# Designing a minibinder against a Capnocytophaga DUF2750 protein

The target is a DUF2750 domain-containing protein from Capnocytophaga.

Target sequence: MQQELLDSYYHFIREVVTTQTVYCLRDVQSEYVAACTSNDFVSQDQEEEVGVFVFWSEKEAAEACQKEEWEEYKVDEIPLSEFMEEWCLDMYQDDIVAGINFSSDLYGYEESALELLKTLIDEVEVQRVSLSFNSFTSLDDLKEYVKENEIE

Starting binder sequence: HHKMSPKLLKYLMKIYEEAQKMTDEEAEAELERKRQEYKATKSMKTKFLIPMAGQVIRLVLKINKENQ

Predicted structure:
């Protein structure tokens, strides 16, 4: 694993908790969110692709990826609470991984959506950021849900 | 960089073959149905697949225009 990718991953973790904002690329007409196939993950049966949704900590980093299949996509924002309670959990349920801070080469660090969520929860606690959730009463409520649904 | 499995390729080839049988108007309607399905679904797997299927349909439309 390249240290540069790992550095950009932890930069994402710290930055999105600080700003409470996650960036994606979204096609305005279709509302499609930027997706690709995984380089690092395989399905259990090795017969299917693992899908990736891609996210950035900075608007400018997302803008650098507006090319090829994403040329017509525009930068959009996802509130951190929505990213955690909807995107990460729903992606984990469906075996979709997260692509994090892809470079202009259109690849980067890939991570399990559940591991990403756990790492974000830890950082929220470290920074003592206050978040409001729609489906959970608190960060602790979400944290307990994650413990109950973790596959070991 | 990004690998395409045989299963995904077979799915996209099926979309391609079906789109080839459509008029341009039918293909545009199918693209609109896919946009509505994308907005309505809670399945992340479906949200991963629909954009790829849409790209295939748009490719067929482009080829049809070039063959006019």
């Amino acid at each position: 694993m390249q240290q540069e990718l790992l550095d950009s991953y932890y930069h994402f973790i710290r930055e999105v908790v600080t700003t409470q904002t996650v960036y994606c690329l979204r096609d305005v007409q279709s509302e499609y969110v930027a997706a690709c196939t995984s380089n690092d993950f395989v399905s259990q049966d090795q017969e299917e692709e693992v899908g990736v949704f891609v996210f950035w900590s900075e608007k400018e980093a997302a803008e650098a990826c507006q090319k090829e299949e994403w040329e017509e996509y525009k930068v959009d924002e996802i509130p951190l609470s929505e990213f955690m309670e909807e995107w990460c959990l729903d992606m984990y349920q469906d075996d979709i991984v997260a692509g994090i801070n892809f470079s202009s080469d259109l690849y980067g660090y890939e991570e399990s959506a559940l591991e990403l969520l756990k790492t974000l929860i830890d950082e929220v606690e470290v920074q003592r950021v206050s978040l409001s959730f729609n489906s959970f009463t608190s960060l602790d409520d979400l944290k307990e849900y994650v413990k109950e649904n973790e596959i070991e | 960089h990004h690998k395409m499995s045989p299963k995904l390729l077979k799915y996209l080839m099926k979309i391609y073959e079906e789109a080839q049988k459509m008029t341009d108007e039918e293909a545009e309607a199918e693209l609109e149905r896919k946009r509505q399905e994308y907005k309505a679904t809670k399945s992340m797997k479906t949200k991963f697949l629909i954009p790829m299927a849409g790209q295939v349909i748009r490719l067929v439309l482009k080829i049809n225009k070039e063959n006019q």

All structures and binding changes here are computed, with each variant judged on its predicted interface and nothing measured.

## Design 1

Mutating the binder's L to R at position 8 and K to M at position 47 is predicted to be tolerated, ranking about level with the starting sequence, which remains the baseline. In the first helix, R8 keeps the leucine's contact with target E49 and adds salt bridges to E48 and E49. In the third helix, K47 only grazes target F53, whereas M47 rests against F53 and W87. Both look like sensible chemistry, yet the extra contacts bring no net gain.

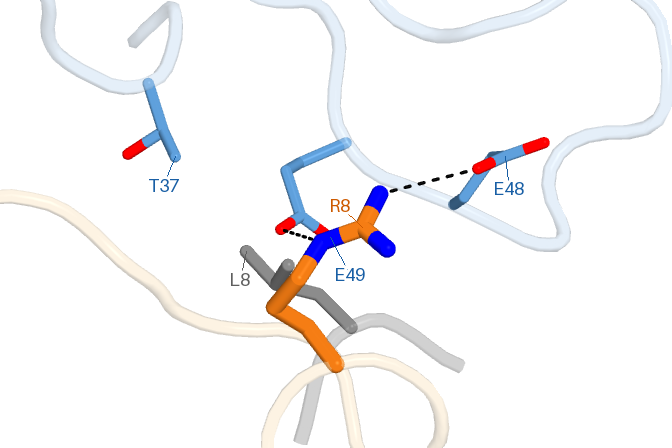
L to R at position 8 beside target T37, E48 and E49, with the old side chain in gray, the new one in orange and target residues in blue. In every panel, a dashed line is a polar contact in that particular model; the text counts only contacts that most of the models share.

## Design 2

M to E at position 44, with P to D at position 51, ranks far worse. The model cannot place this binder reliably, so only the old contacts can guide us. Binder M44 nestles among target F53, W87, D90, M91 and D94, with its backbone hydrogen-bonded to D94, while binder P51 leans on target Y32. A carboxylate should be unwelcome in a greasy pocket edged by aspartates, though either new acid could be responsible.

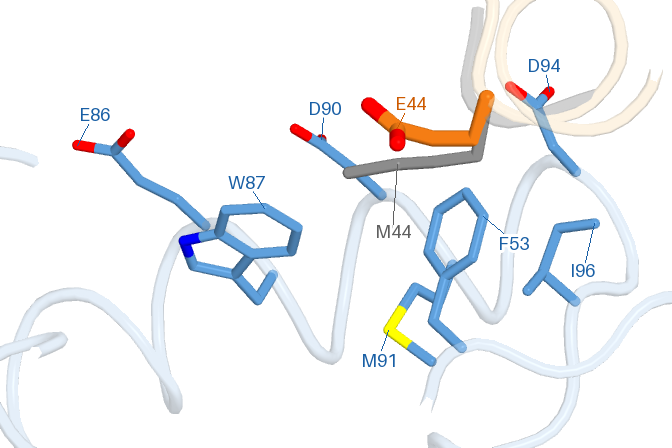
M to E at position 44, with target F53, W87, D90, M91 and D94 among the surrounding residues.

## Design 3

Here the mutations are Y to N at position 38, K to Q at position 42 and M to F at position 44. The set is predicted to be severely damaging, and the binding mode becomes uncertain. In the baseline, Y38 of the second helix lies against target E31 and Y32 and hydrogen-bonds to the backbone of V33, a reach asparagine probably lacks. Binder K42 hardly meets target D94. Phenylalanine keeps position 44 hydrophobic but may be too rigid for the pocket.

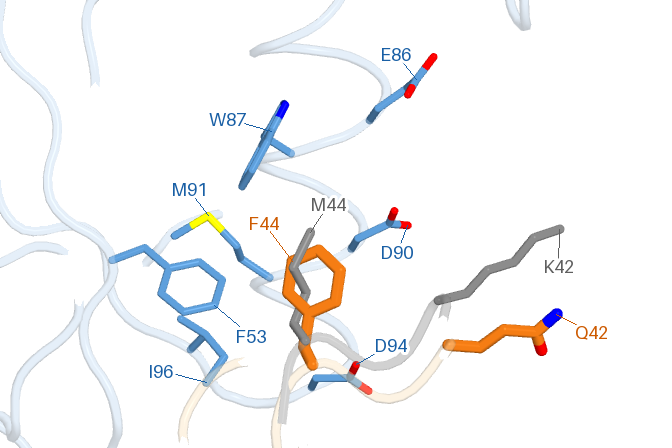
M to F at position 44 and K to Q at position 42, shown with target residues including F53, W87, M91 and D94.

## Design 4

With K to S at position 3 and K to R at position 42, the ranking is essentially unchanged and the baseline stays. Binder R42, in the loop before the third helix, gains a salt bridge to target D90. Meanwhile S3 loses the lysine's backbone hydrogen bond to target T37, and binder H2 gives up its contacts with C36 and T37. Gain and loss may cancel, or both may matter little.

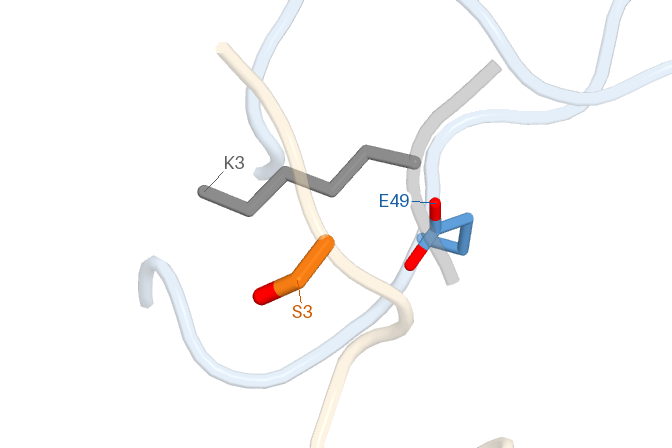
K to S at position 3, next to target E49.

## Design 5

S to R at position 43 ranks worse and is not kept. The binder's loop serine only brushes target D94, while the arginine forms a salt bridge with it. The contacts do not explain the decline. Perhaps serine is better at capping the helix that starts at binder M44.

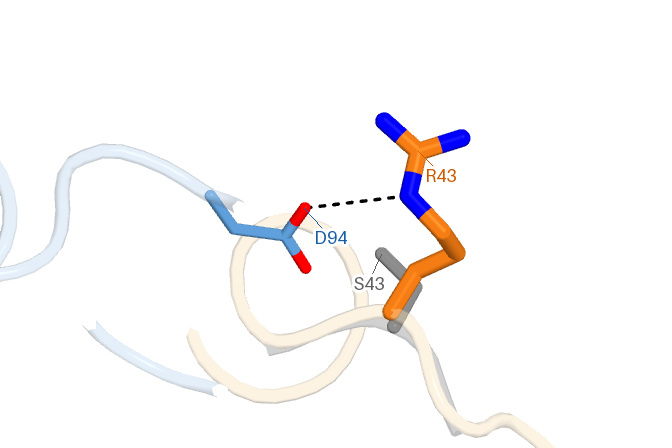
S to R at position 43, next to target D94.

## Design 6

Two mutations, K to R at position 39 and K to R at position 42, are predicted to be tolerated, with no gain that would move the baseline. Binder R39 preserves the salt bridge to target E31 but loses the lysine's packing there, and binder R35 now pairs with E31 too. R42 again reaches target D90. Such ion pairs probably add little because water competes well for charged groups.

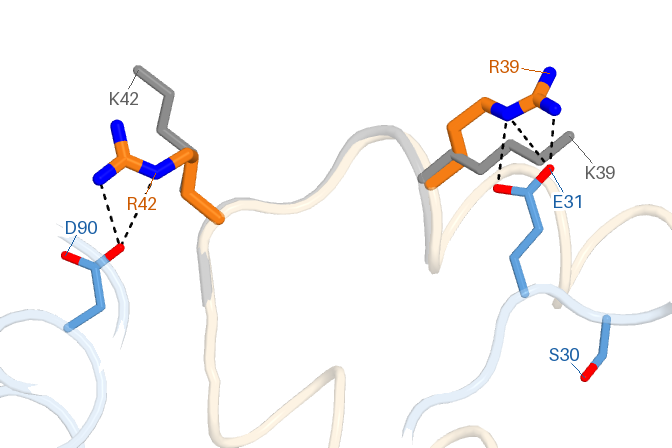
K to R at positions 39 and 42, with target S30, E31 and D90.

## Design 7

Combining L to N at position 8, M to Q at position 44 and Q to L at position 55 ranks much worse, and no dependable complex emerges. In the baseline, binder L8 touches target E49, and Q55 sits at the fringe near target E69. Glutamine is about as long as methionine but would bring a polar amide up against target F53 and W87. That is a plausible cost, though inseparable from the other two mutations.

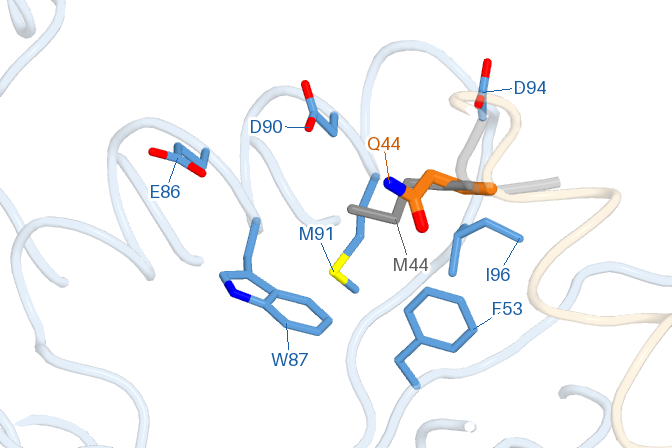
M to Q at position 44, with nearby target residues including F53, W87, D90, M91 and D94.

## Design 8

L to F at position 8 is predicted to be advantageous and becomes the new baseline. Where leucine meets only target E49, the ring spans both E49 and T37. Binder M52 also settles against target A35, although K3 loses its backbone bond to T37. As the only mutation, F8 earns the credit, probably by covering more surface. Even beside an acidic loop, a ring succeeds where the arginine-bearing Design 1 made no headway.

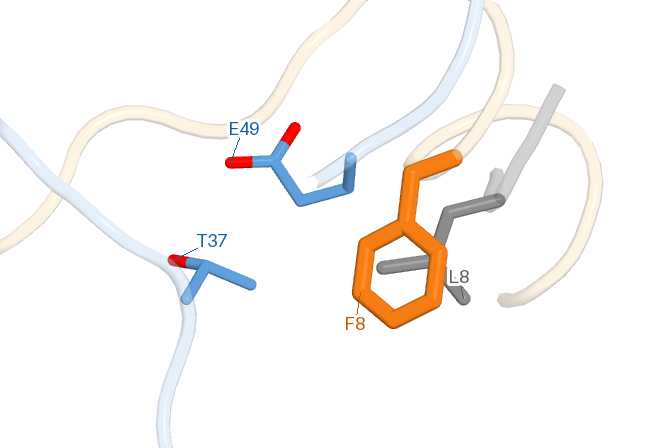
L to F at position 8, with target T37 and E49.

## Design 9

H to S at position 2, paired with F to L at position 48, is predicted to be very damaging and leaves the binder's placement in doubt. In the baseline, H2 contacts target N39, and F48 covers C36, T37, G51 and F53 on the target's strands. Glycine leaves a flat opening that suits an aromatic ring, and leucine may fill it poorly. Losing the histidine could contribute as well.

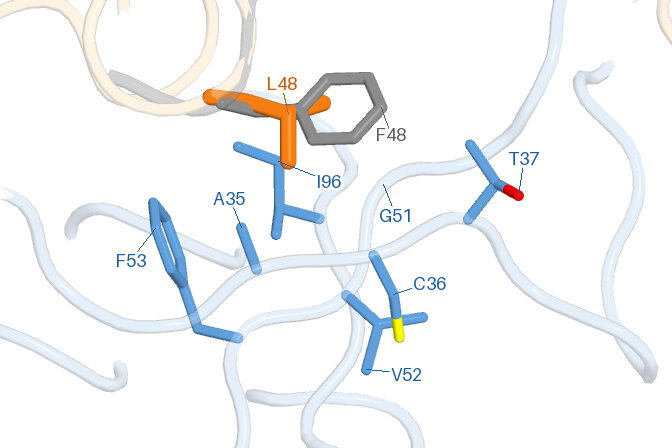
F to L at position 48, with target residues including C36, T37, G51 and F53.

## Design 10

The binder ranks better with H to S at position 1 and K to Y at position 3, and both mutations enter the baseline. Position 1 makes only glancing contact with target N39 before and after. Position 3 goes from skimming target E49 to forming backbone hydrogen bonds with T37 and N39. Since these bonds use the main chain, the pair may help by settling the N-terminal tail along the target, but neither mutation is tested alone.

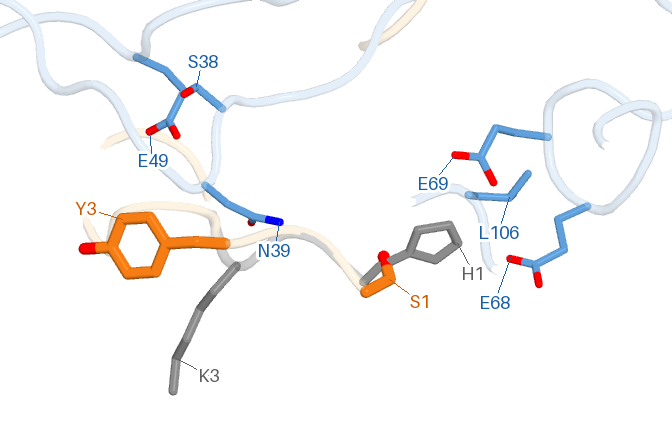
H to S at position 1 and K to Y at position 3, with target residues including S38, N39, E49 and L106.

## Design 11

Next come M to Q at position 4, Y to T at position 38 and F to Q at position 48. Together they rank far below the baseline, without a trustworthy binding mode. Binder M4 normally rests on target T37, Y38 on the E31 to V33 stretch, and F48 on the strand surface and I96. Replacing all three with more polar residues probably strips away too much packing, though their shares are unknown.

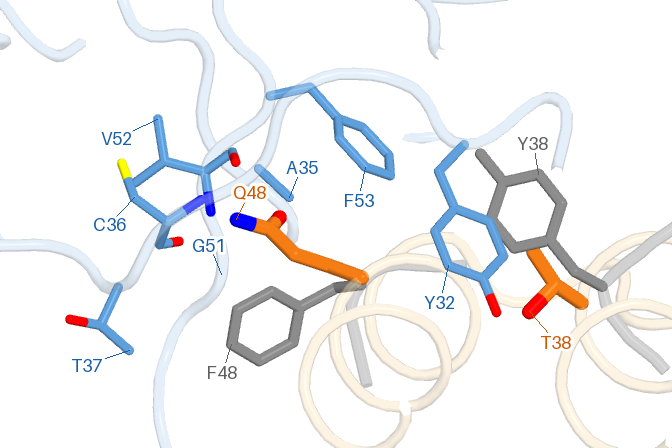
F to Q at position 48 and Y to T at position 38, laid onto the baseline pose with target residues including Y32, C36, T37, G51 and F53.

## Design 12

R to A at position 35, S to P at position 43 and K to A at position 45 are jointly predicted to be highly damaging. The model finds no convincing arrangement. Baseline R35 touches target S30, and K45 both pairs with target E48 and hydrogen-bonds to the backbone of E49. Alanine cannot reproduce that reach or charge, and proline may distort the binder's loop just ahead of M44.

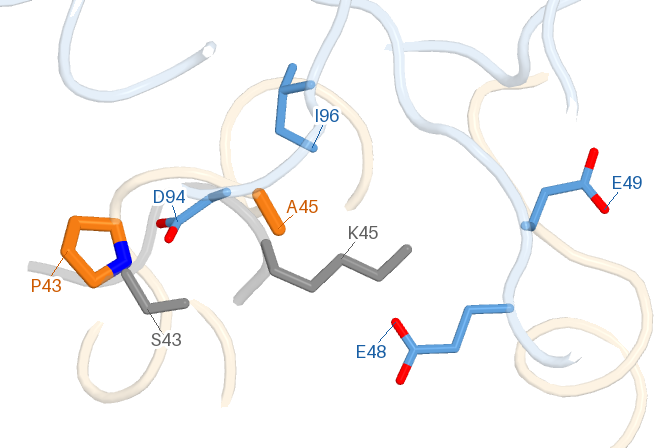
K to A at position 45 and S to P at position 43, laid onto the baseline pose with target E48, E49, D94 and I96.

## Design 13

A large drop in rank follows K to S at position 7, M to I at position 44 and K to V at position 45. Again the complex is too uncertain to read. The mutations remove binder K7, which forms a salt bridge with target E47, and K45, which does so with E48. They also put adjacent beta-branched residues at the start of the third helix, which may disturb both the helix and its fit near target W87.

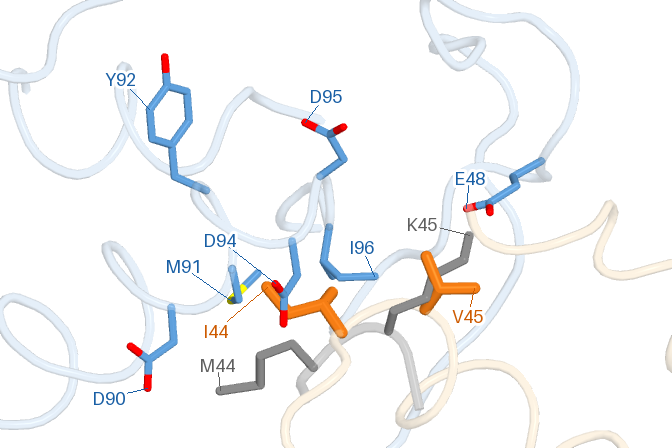
M to I at position 44 and K to V at position 45, laid onto the baseline pose with target residues including E48, D90, M91 and D94.

## Design 14

S to T at position 5 is predicted to be neutral, so the baseline keeps its serine. Either binder residue hydrogen-bonds to target E49 through both backbone and side chain. Threonine retains the hydroxyl, and its extra methyl seems to make little difference.

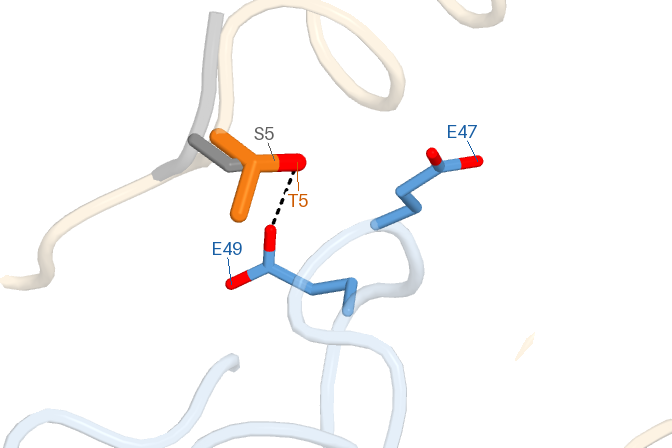
S to T at position 5, with target E47 and E49.

## Design 15

R to F at position 35 with Q to E at position 55 ranks far worse. Binder F35 still touches target S30, and E55 remains at the margin of target E69. Both mutations make the binder more negative against an acidic surface, so electrostatics is a reasonable suspect. The distant tail also shifts: binder Y3 loses its backbone bonds to target T37 and N39, and S5 its side-chain bond to E49, although S5 gains a bond to E47 and K7 a salt bridge to E48.

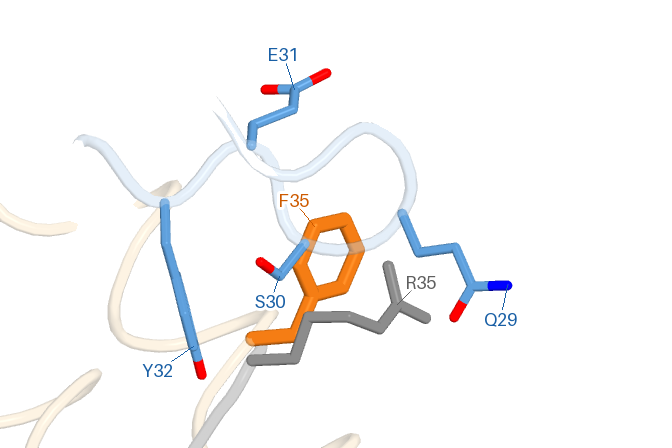
R to F at position 35, with target Q29, S30, E31 and Y32.

## Design 16

S to T at position 5, K to R at position 45 and P to S at position 51 are predicted to be advantageous together, and this design becomes the baseline. Binder T5 adds packing against target E49, R45 keeps the lysine's links to E48 and E49, and S51 still touches Y32. Elsewhere, binder Q55 now rests against and hydrogen-bonds to target Y73, and R35 pairs with E31, while the F48 contact with T37 and the M52 contact with A35 disappear.

Threonine alone was neutral, which points toward the other mutations or the combination. Removing a proline may relax the third helix and bring Q55 into reach, but that remains an inference.

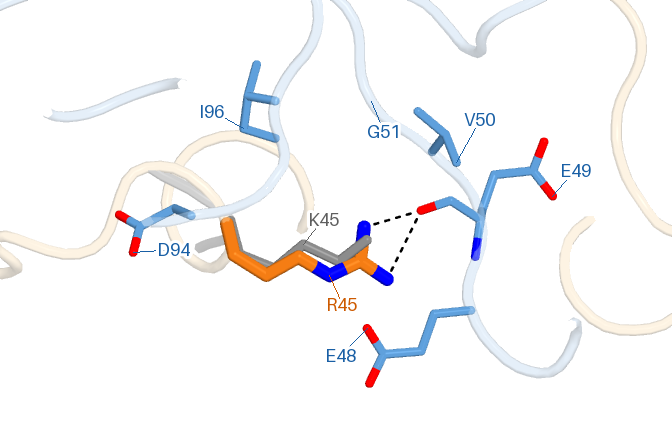
K to R at position 45, with target residues including E48, E49, D94 and I96.

## Design 17

Y to H at position 3 is predicted to be tolerated, ranking about the same, and the baseline retains tyrosine. The histidine makes the same backbone hydrogen bonds to target T37 and N39, consistent with a binder position that works mainly through its main chain.

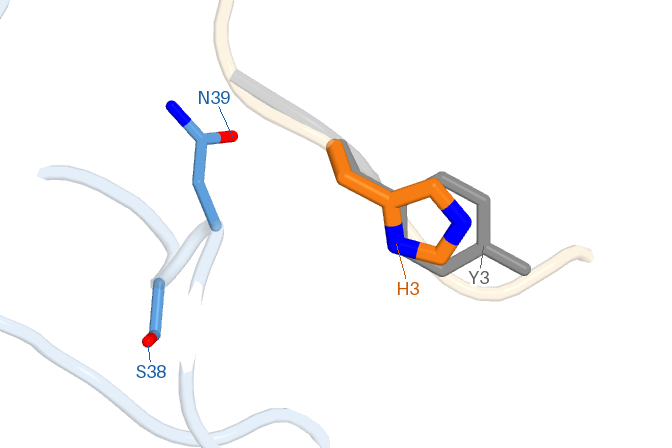
Y to H at position 3, with target S38 and N39.

## The resulting binder

Design 16 is the best overall. It ranks far better than the start and has a confidently predicted interface, carrying S1, Y3, T5, F8, R45 and S51 as its changes.

Final binder sequence: SHYMTPKFLKYLMKIYEEAQKMTDEEAEAELERKRQEYKATKSMRTKFLISMAGQVIRLVLKINKENQ

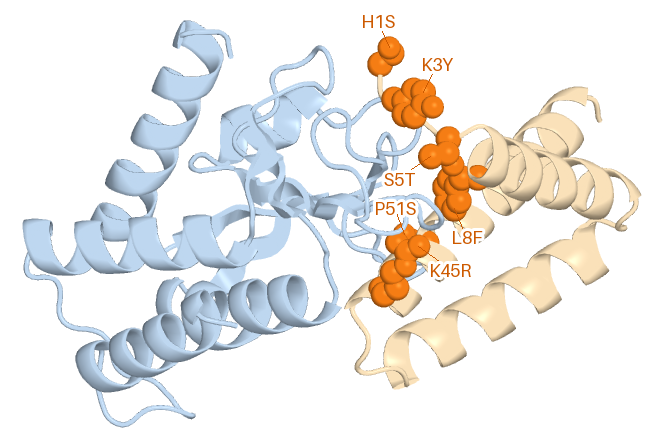
The whole final complex, with the target in pale blue, the binder in pale orange and side chains that differ from the start as orange spheres.

## What this target wants

The predictions favor a nonpolar core: binder M44 in the pocket around target F53, W87 and M91, F48 over G51, F53 and I96, and Y38 along E31 to V33. Every design that replaces one of these ranks far worse, although always with other mutations present. An aromatic ring at binder position 8, spanning target T37 and E49, is the one gain isolated by a single mutation.

The modelled tail lies along target T37 to N39, with binder H2 against C36 and F102, tyrosine or histidine at position 3, and a hydroxyl at position 5 for E49. Around the core, the predictions favor basic binder residues facing target acids: R35 and K39 at E31, R45 at E48, R58 at D27 and K62 at E71. They also favor keeping S43, S51 near target Y32, and a neutral Q55 beside Y73.

The changes to avoid, on this computed evidence, are new acids facing the target and smaller or more polar replacements in the core. Extra salt bridges alone should not be expected to improve binding.